The target is an AP2 domain-containing protein from Eubacteriales.

Target sequence: MQKKNRESVHDRLHIVDGICVEWLKYRKKRSDSSSGFRGVYKTKRGKYRVTIGFKKMRYQLGTYDTFEEAIDARMKAEVVLHDRFLNAYEKWQEKEKQDPQWAKENPLFFNVHYENGQFDIETNM

Starting nanobody, numbered sequentially along the chain: EVQLVESGGGVVQPGGSLRLSCAASGFTISDYSEYWYRQAAGIERELIAAIASVDRKRYVDSVKGRFTISRDNSENTMYLQMNSLRAEDTGLYYCATLIWGSDGSRRTYWGQGTLVTVSS

The predicted pose of the binder on its target:
Amino acid sequence: MQKKNRESVHDRLHIVDGICVEWLKYRKKRSDSSSGFRGVYKTKRGKYRVTIGFKKMRYQLGTYDTFEEAIDARMKAEVVLHDRFLNAYEKWQEKEKQDPQWAKENPLFFNVHYENGQFDIETNM
Amino acid sequence: EVQLVESGGGVVQPGGSLRLSCAASGFTISDYSEYWYRQAAGIERELIAAIASVDRKRYVDSVKGRFTISRDNSENTMYLQMNSLRAEDTGLYYCATLIWGSDGSRRTYWGQGTLVTVSS
């Protein structure tokens, strides 16, 4: 009897600066919403409200007249926030492999400020 | 003048493949987000794939794993690779671009469409 390997993504989750790296990489593990796109929600007035989550915060990205505008806003935010963090983590991890002592002295940080529709990212990578 | 011109449609058997092209002029394709839509007879036009200016891609579930959106910035052209085609993929395929002006204005531009027919 062959048992399925339980050492899946869930068993090897990496929590870095309060972020689960694996869940950020595999954002579509849950069933899709009625809109078909994560973070884009139809309103009663026929518009589209957009949000994005990071470090237990939910950022309101705006309400848009069309589906295309909402999707664009969501994807741009994913790049600036989610993809930027993953890039910073990968760079940090490469330096850690090359110099573990440096990594102990320079833990990754990734601080998010959101104001006036713009993210400002402060990080050591 | 912004223009989008689709090509590559045709008749193909179920399980076959096609590659659609969307040639862009009047703007730089890498600066904006690009979209593929399809419209079957008697049905509303549906978004099937999107690519952001930084190459983030999204697909609706019905085409995920079978279709791939891409672009070639040197040719200012977007592509839709369609594999494992099914009869329900038959329809008119449109590319679209959302373009923003410096004044905050936003407009979606559309091509005229290219027909894909999947039939045995």

All structures and outcomes here are computed predictions, with no affinity measurements behind them.

The first mutant combines I29V in the binder's CDR1 with S102D in CDR3. Neither original residue keeps a steady contact with the target. The pair is predicted to be harmless but brings no gain, so the starting design remains the running best. The new side chains also stay off the target, which probably explains the tie.

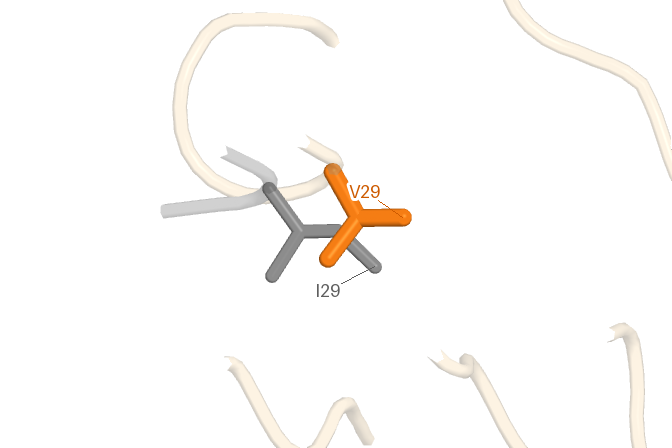
I29V is shown with the old side chain gray and the new one orange; target residues, blue in close-ups, are too distant to be drawn here. Throughout, dashed lines are the polar contacts of just the one model drawn; some don't hold up in repeat predictions, and the text doesn't count them.

The next mutant pairs S33R in CDR1 with R58H in CDR2. S33 hydrogen-bonds to target D72. R58 rests against target F37 and M75 and forms a salt bridge with E78, but also lies near the target's positively charged R74. This mutant is a poorer predicted binder and is dropped. It cannot be placed reliably on the target, and either edit could be responsible.

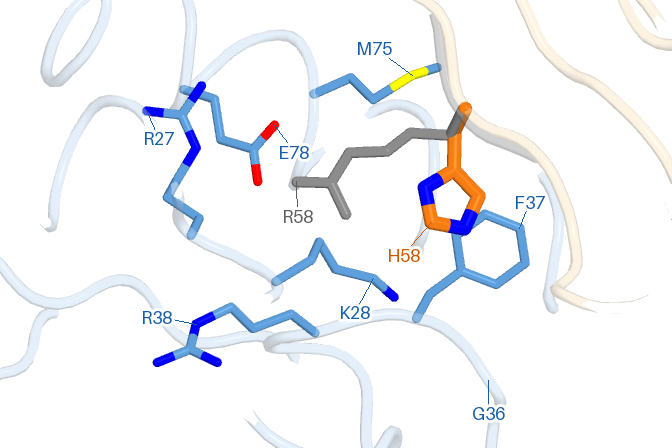
R58H, overlaid on the earlier design's pose, is shown near target F37, M75 and E78.

R58Y alone replaces the arginine lying against target F37, M75 and E78 with an aromatic ring. The calculation disfavors it, and no dependable binding geometry emerges. Tyrosine gives up the salt bridge, and its broad, rigid ring may fit badly where a flexible chain lay.

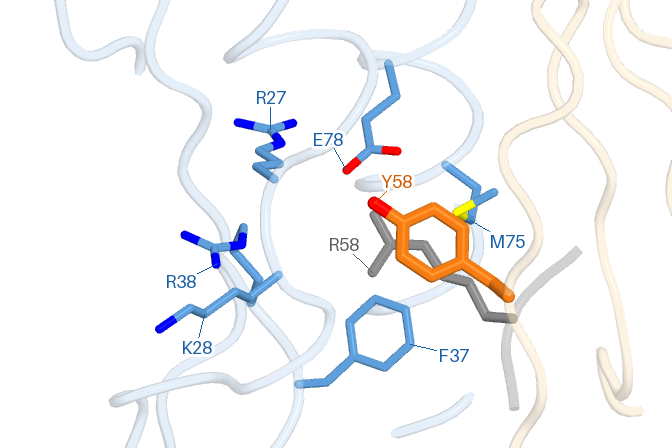
R58Y is shown with target residues including F37, R38, M75 and E78.

R56M changes a neighboring CDR2 arginine, which contacts target M75, forms salt bridges with E78 and D83, and sits near the like charge of target R27. The edit is expected to hurt, and the binder's placement becomes uncertain. Methionine keeps a long, flexible chain but has no charge, suggesting that pairing with the target's acids outweighs any repulsion from R27.

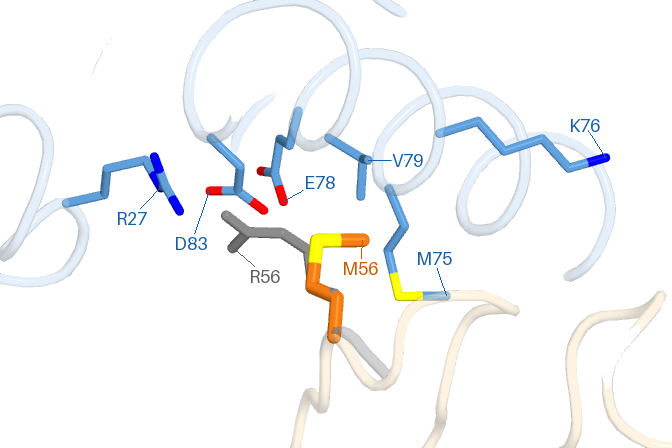
R56M, overlaid on the earlier design's pose, is shown near target R27, M75, E78 and D83.

R58Q puts a neutral amide in place of the arginine that touches target F37 and M75 and pairs with E78. The result is a better predicted binder, which becomes the running best. Glutamine still lies against F37 and M75 and now hydrogen-bonds to E78. Elsewhere, binder Y35 gains contact with target I71, binder V60 reaches target G36, and binder D61 hydrogen-bonds to the backbone of target S31. The likely benefit is relief of repulsion from target R74. Tyrosine also removes the charge, so a slimmer, more flexible shape seems to matter too.

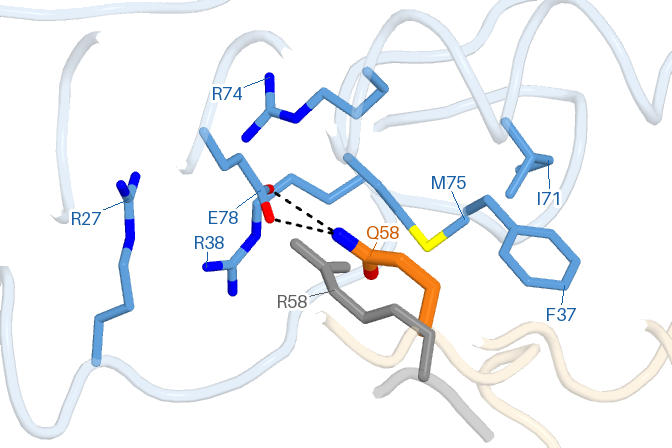
R58Q is shown among target residues including F37, R74, M75 and E78.

With Q58 in place, G101L adds a side chain to a CDR3 glycine that has no lasting contact with the target. The prediction is essentially unchanged, and the edit is not kept. Leucine finds no steady partner either, so its hydrophobic surface presumably adds nothing to the interface.

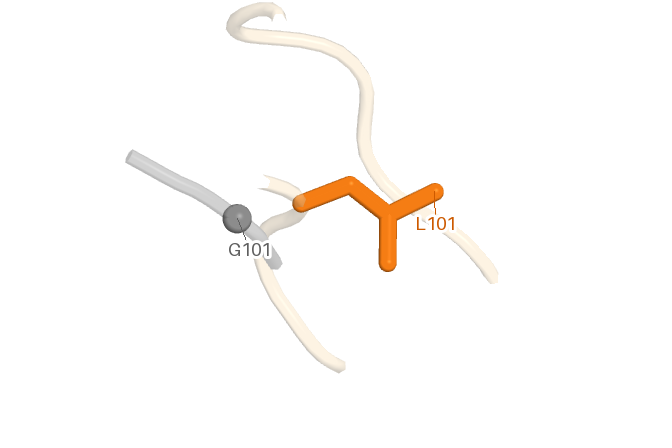
G101L is shown with no target residue near enough to draw.

L98N alters a CDR3 leucine that lies against E68, E69 and D72 on a target helix. It is predicted to be very harmful, leaving no trustworthy model of the complex. A polar residue might seem a natural partner for these acids, but their side chains also contain nonpolar carbon atoms. Leucine probably covers that surface better than asparagine can.

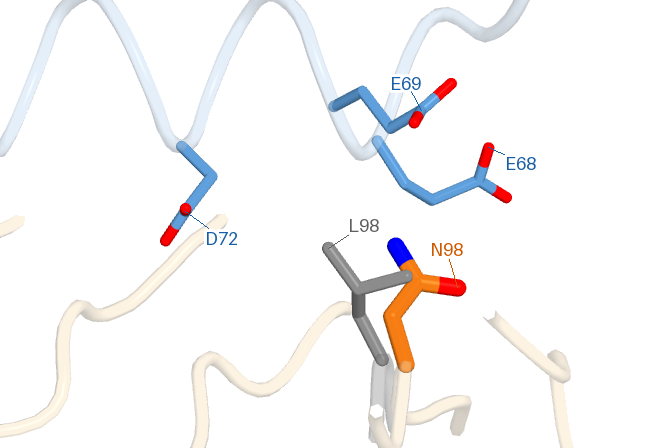
L98N, overlaid on the earlier design's pose, is shown beside target E68, E69 and D72.

W100T trades a CDR3 tryptophan that leans on target K76 for a small, polar threonine. The calculation favors this mutant, and the running best now carries R58Q and W100T. Threonine makes no steady target contact, and binder R106 also stops packing against target E69. These losses do not explain the gain. One possibility is that the loop settles more easily without the bulky ring.

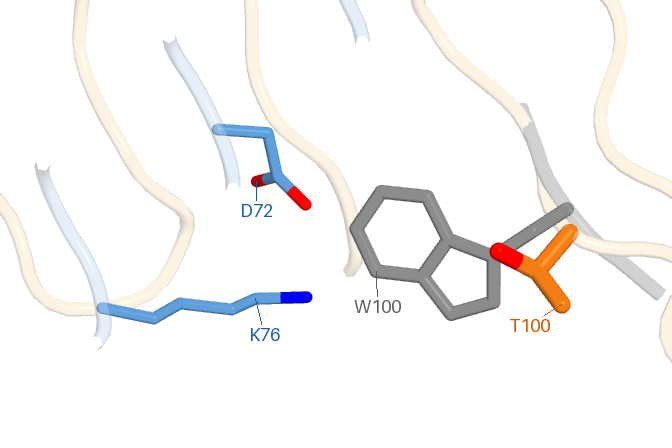
W100T is shown with target D72 and K76.

L98R offers a positive charge to target E68, E69 and D72, the acids that the binder's leucine covers. This mutant is a far poorer predicted binder. Its position on the target is too uncertain to assign any new salt bridges. As with asparagine, the likely cost is the loss of a compact, nonpolar fit, which an opposite charge does not appear to replace.

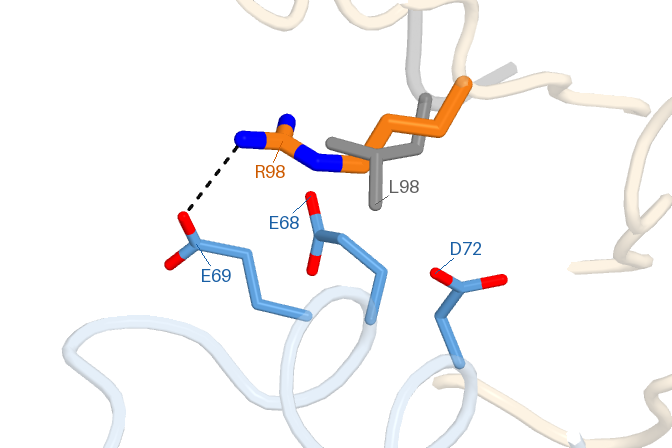
L98R is shown with target E68, E69 and D72.

Y59G removes a CDR2 tyrosine that only grazes target G36 and F37. The edit is expected to hurt and is left behind. Glycine holds no contact with the target, and the adjacent binder V60 loses its contacts with G36 and F37, although binder R106 regains packing against target E69. The tyrosine may brace this stretch of the nanobody so that its neighbor can reach the target.

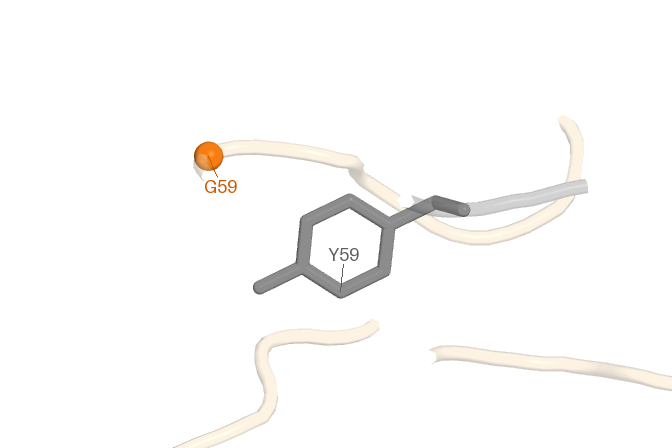
Y59G is shown with the old binder overlaid on the new pose and no target residue close enough to draw.

S33F replaces the CDR1 serine that hydrogen-bonds to target D72 with a large hydrophobic residue. The calculation strongly disfavors it and settles on no convincing arrangement of the two proteins. Phenylalanine cannot donate that hydrogen bond and probably crowds the helix. The earlier mutant containing S33R fits this reading, though it carries another edit as well.

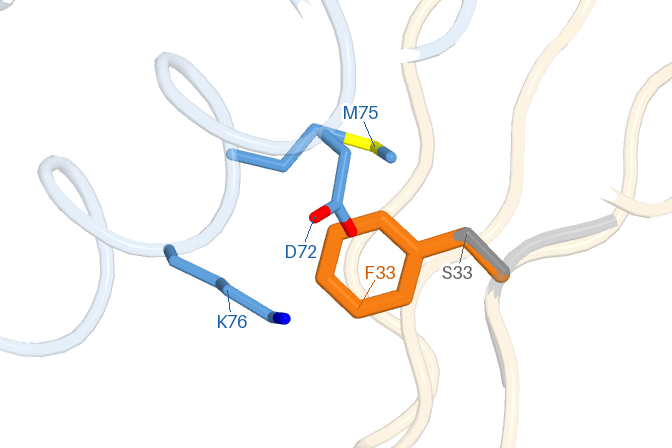
S33F, overlaid on the earlier design's pose, is shown near target D72, M75 and K76.

Y35N in CDR1 and T108H in CDR3 come together. Y35 hydrogen-bonds to the backbone of target E68 and nestles against E68 and I71, while T108 also touches E68. The pair is expected to hurt badly, and the new contacts cannot be read with confidence. Asparagine may be too short to stand in for tyrosine, or histidine too bulky for threonine's place, but their effects cannot be separated.

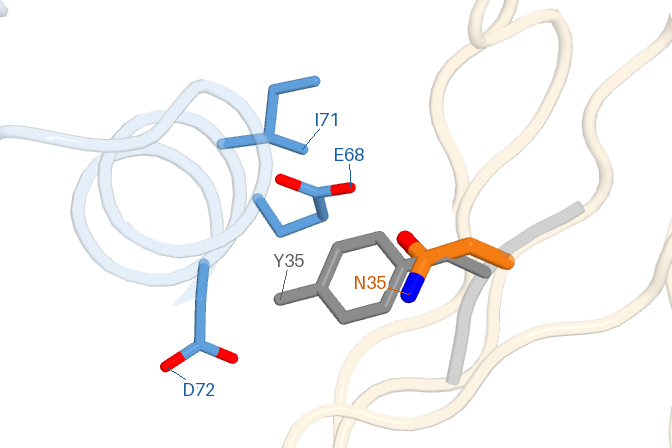
Y35N is shown with target E68, I71 and D72.

L98N now appears in the binder carrying T100, where the leucine still lies across target E68, E69 and D72. Once again the mutant is a much poorer predicted binder with no reliable placement. The apparent need for leucine's nonpolar surface holds with either tryptophan or threonine at binder position 100.

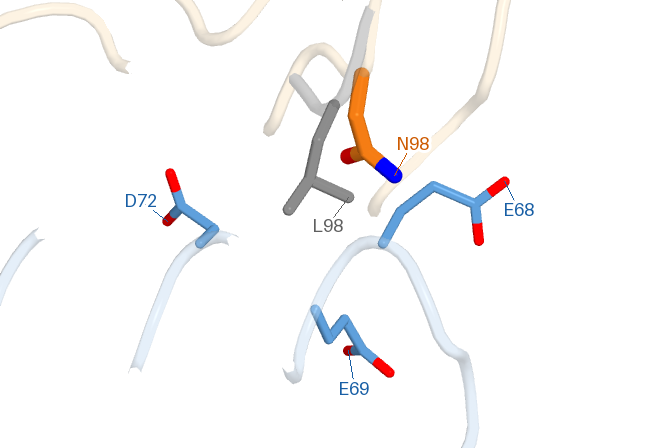
L98N is shown next to target E68, E69 and D72.

Another mutant joins E34S in CDR1 with Q58D in CDR2. E34 has no steady target contact, whereas Q58 touches target F37 and M75 and hydrogen-bonds to E78. Together the edits are predicted to be helpful, and both enter the running best. S34 stays off the target, and D58 keeps only the contact with F37. Binder S33 gains packing against target D72, while binder D61 loses contact with target R30 and binder K64 with target K29.

The contacts alone do not account for this improvement. Aspartate may suit the nearby positive charge of target R74, or removing the binder's E34 may ease the approach to an acidic helix. Neither edit can be credited separately.

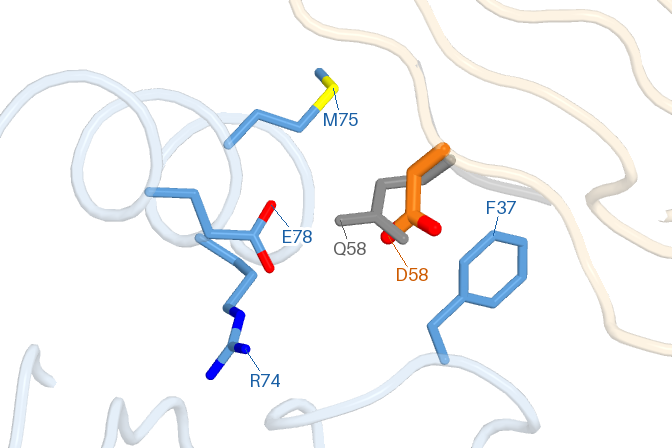
Q58D is shown with target F37, R74, M75 and E78.

D58A is then combined with R106Y in CDR3. D58 touches target F37, and R106 now forms a salt bridge with target D72 while lying near the positive target K76. This combination is predicted to be very harmful, so the running best stands. With no well-defined complex to inspect, the cause remains open: losing the salt bridge, losing the aspartate or adding a bulky ring could each contribute.

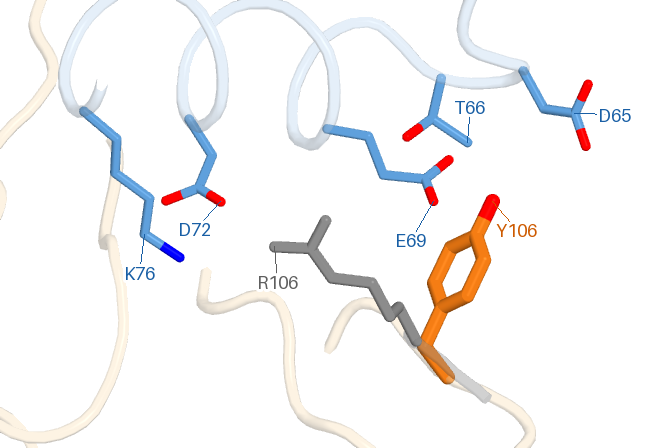
R106Y, overlaid on the earlier design's pose, is shown near target E69, D72 and K76.

The best design overall carries E34S, R58D and W100T relative to the start. It is a far better predicted binder than the starting nanobody, although its interface is modelled with only moderate confidence.

Final sequence: EVQLVESGGGVVQPGGSLRLSCAASGFTISDYSSYWYRQAAGIERELIAAIASVDRKDYVDSVKGRFTISRDNSENTMYLQMNSLRAEDTGLYYCATLITGSDGSRRTYWGQGTLVTVSS

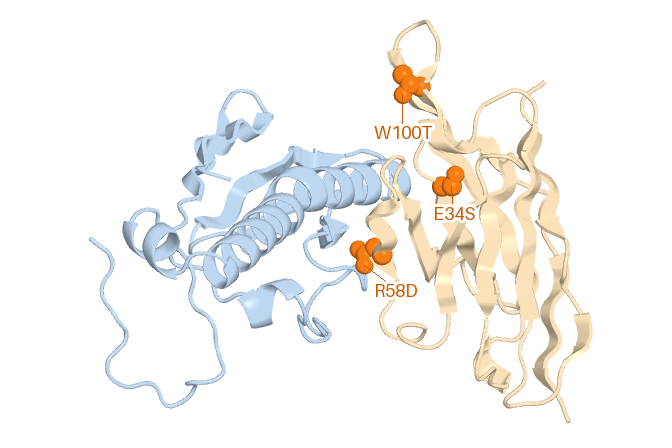
The final complex is shown with the target pale blue, the binder pale orange and the side chains changed by E34S, R58D and W100T as orange spheres.

For this target, the predictions favor a binder that covers the helical surface from F67 to D83 and the loop residue F37, mixing nonpolar packing with well-placed polar partners. Single edits give the clearest support to leucine at binder position 98 against target E68, E69 and D72, a small hydrogen-bond donor at 33 facing target D72, and arginine at 56 pairing with target E78 and D83. In the final model, binder Y35, Y37 and T108 also hydrogen-bond to target E68, and binder R106 pairs with target D72. The binder's nonpolar L47, A50, A52, V54 and V60 cover target F37, F67, I71, M75 and V79.

At binder position 58, near target R74, the calculation prefers glutamine to arginine or tyrosine, and it favors aspartate when accompanied by E34S. It also prefers threonine to tryptophan at 100 and tyrosine to glycine at 59, though neither preferred residue makes much target contact. The predictions argue against bulk at 33, neutralizing 56, and putting a polar or charged side chain at 98 merely because the facing surface is acidic.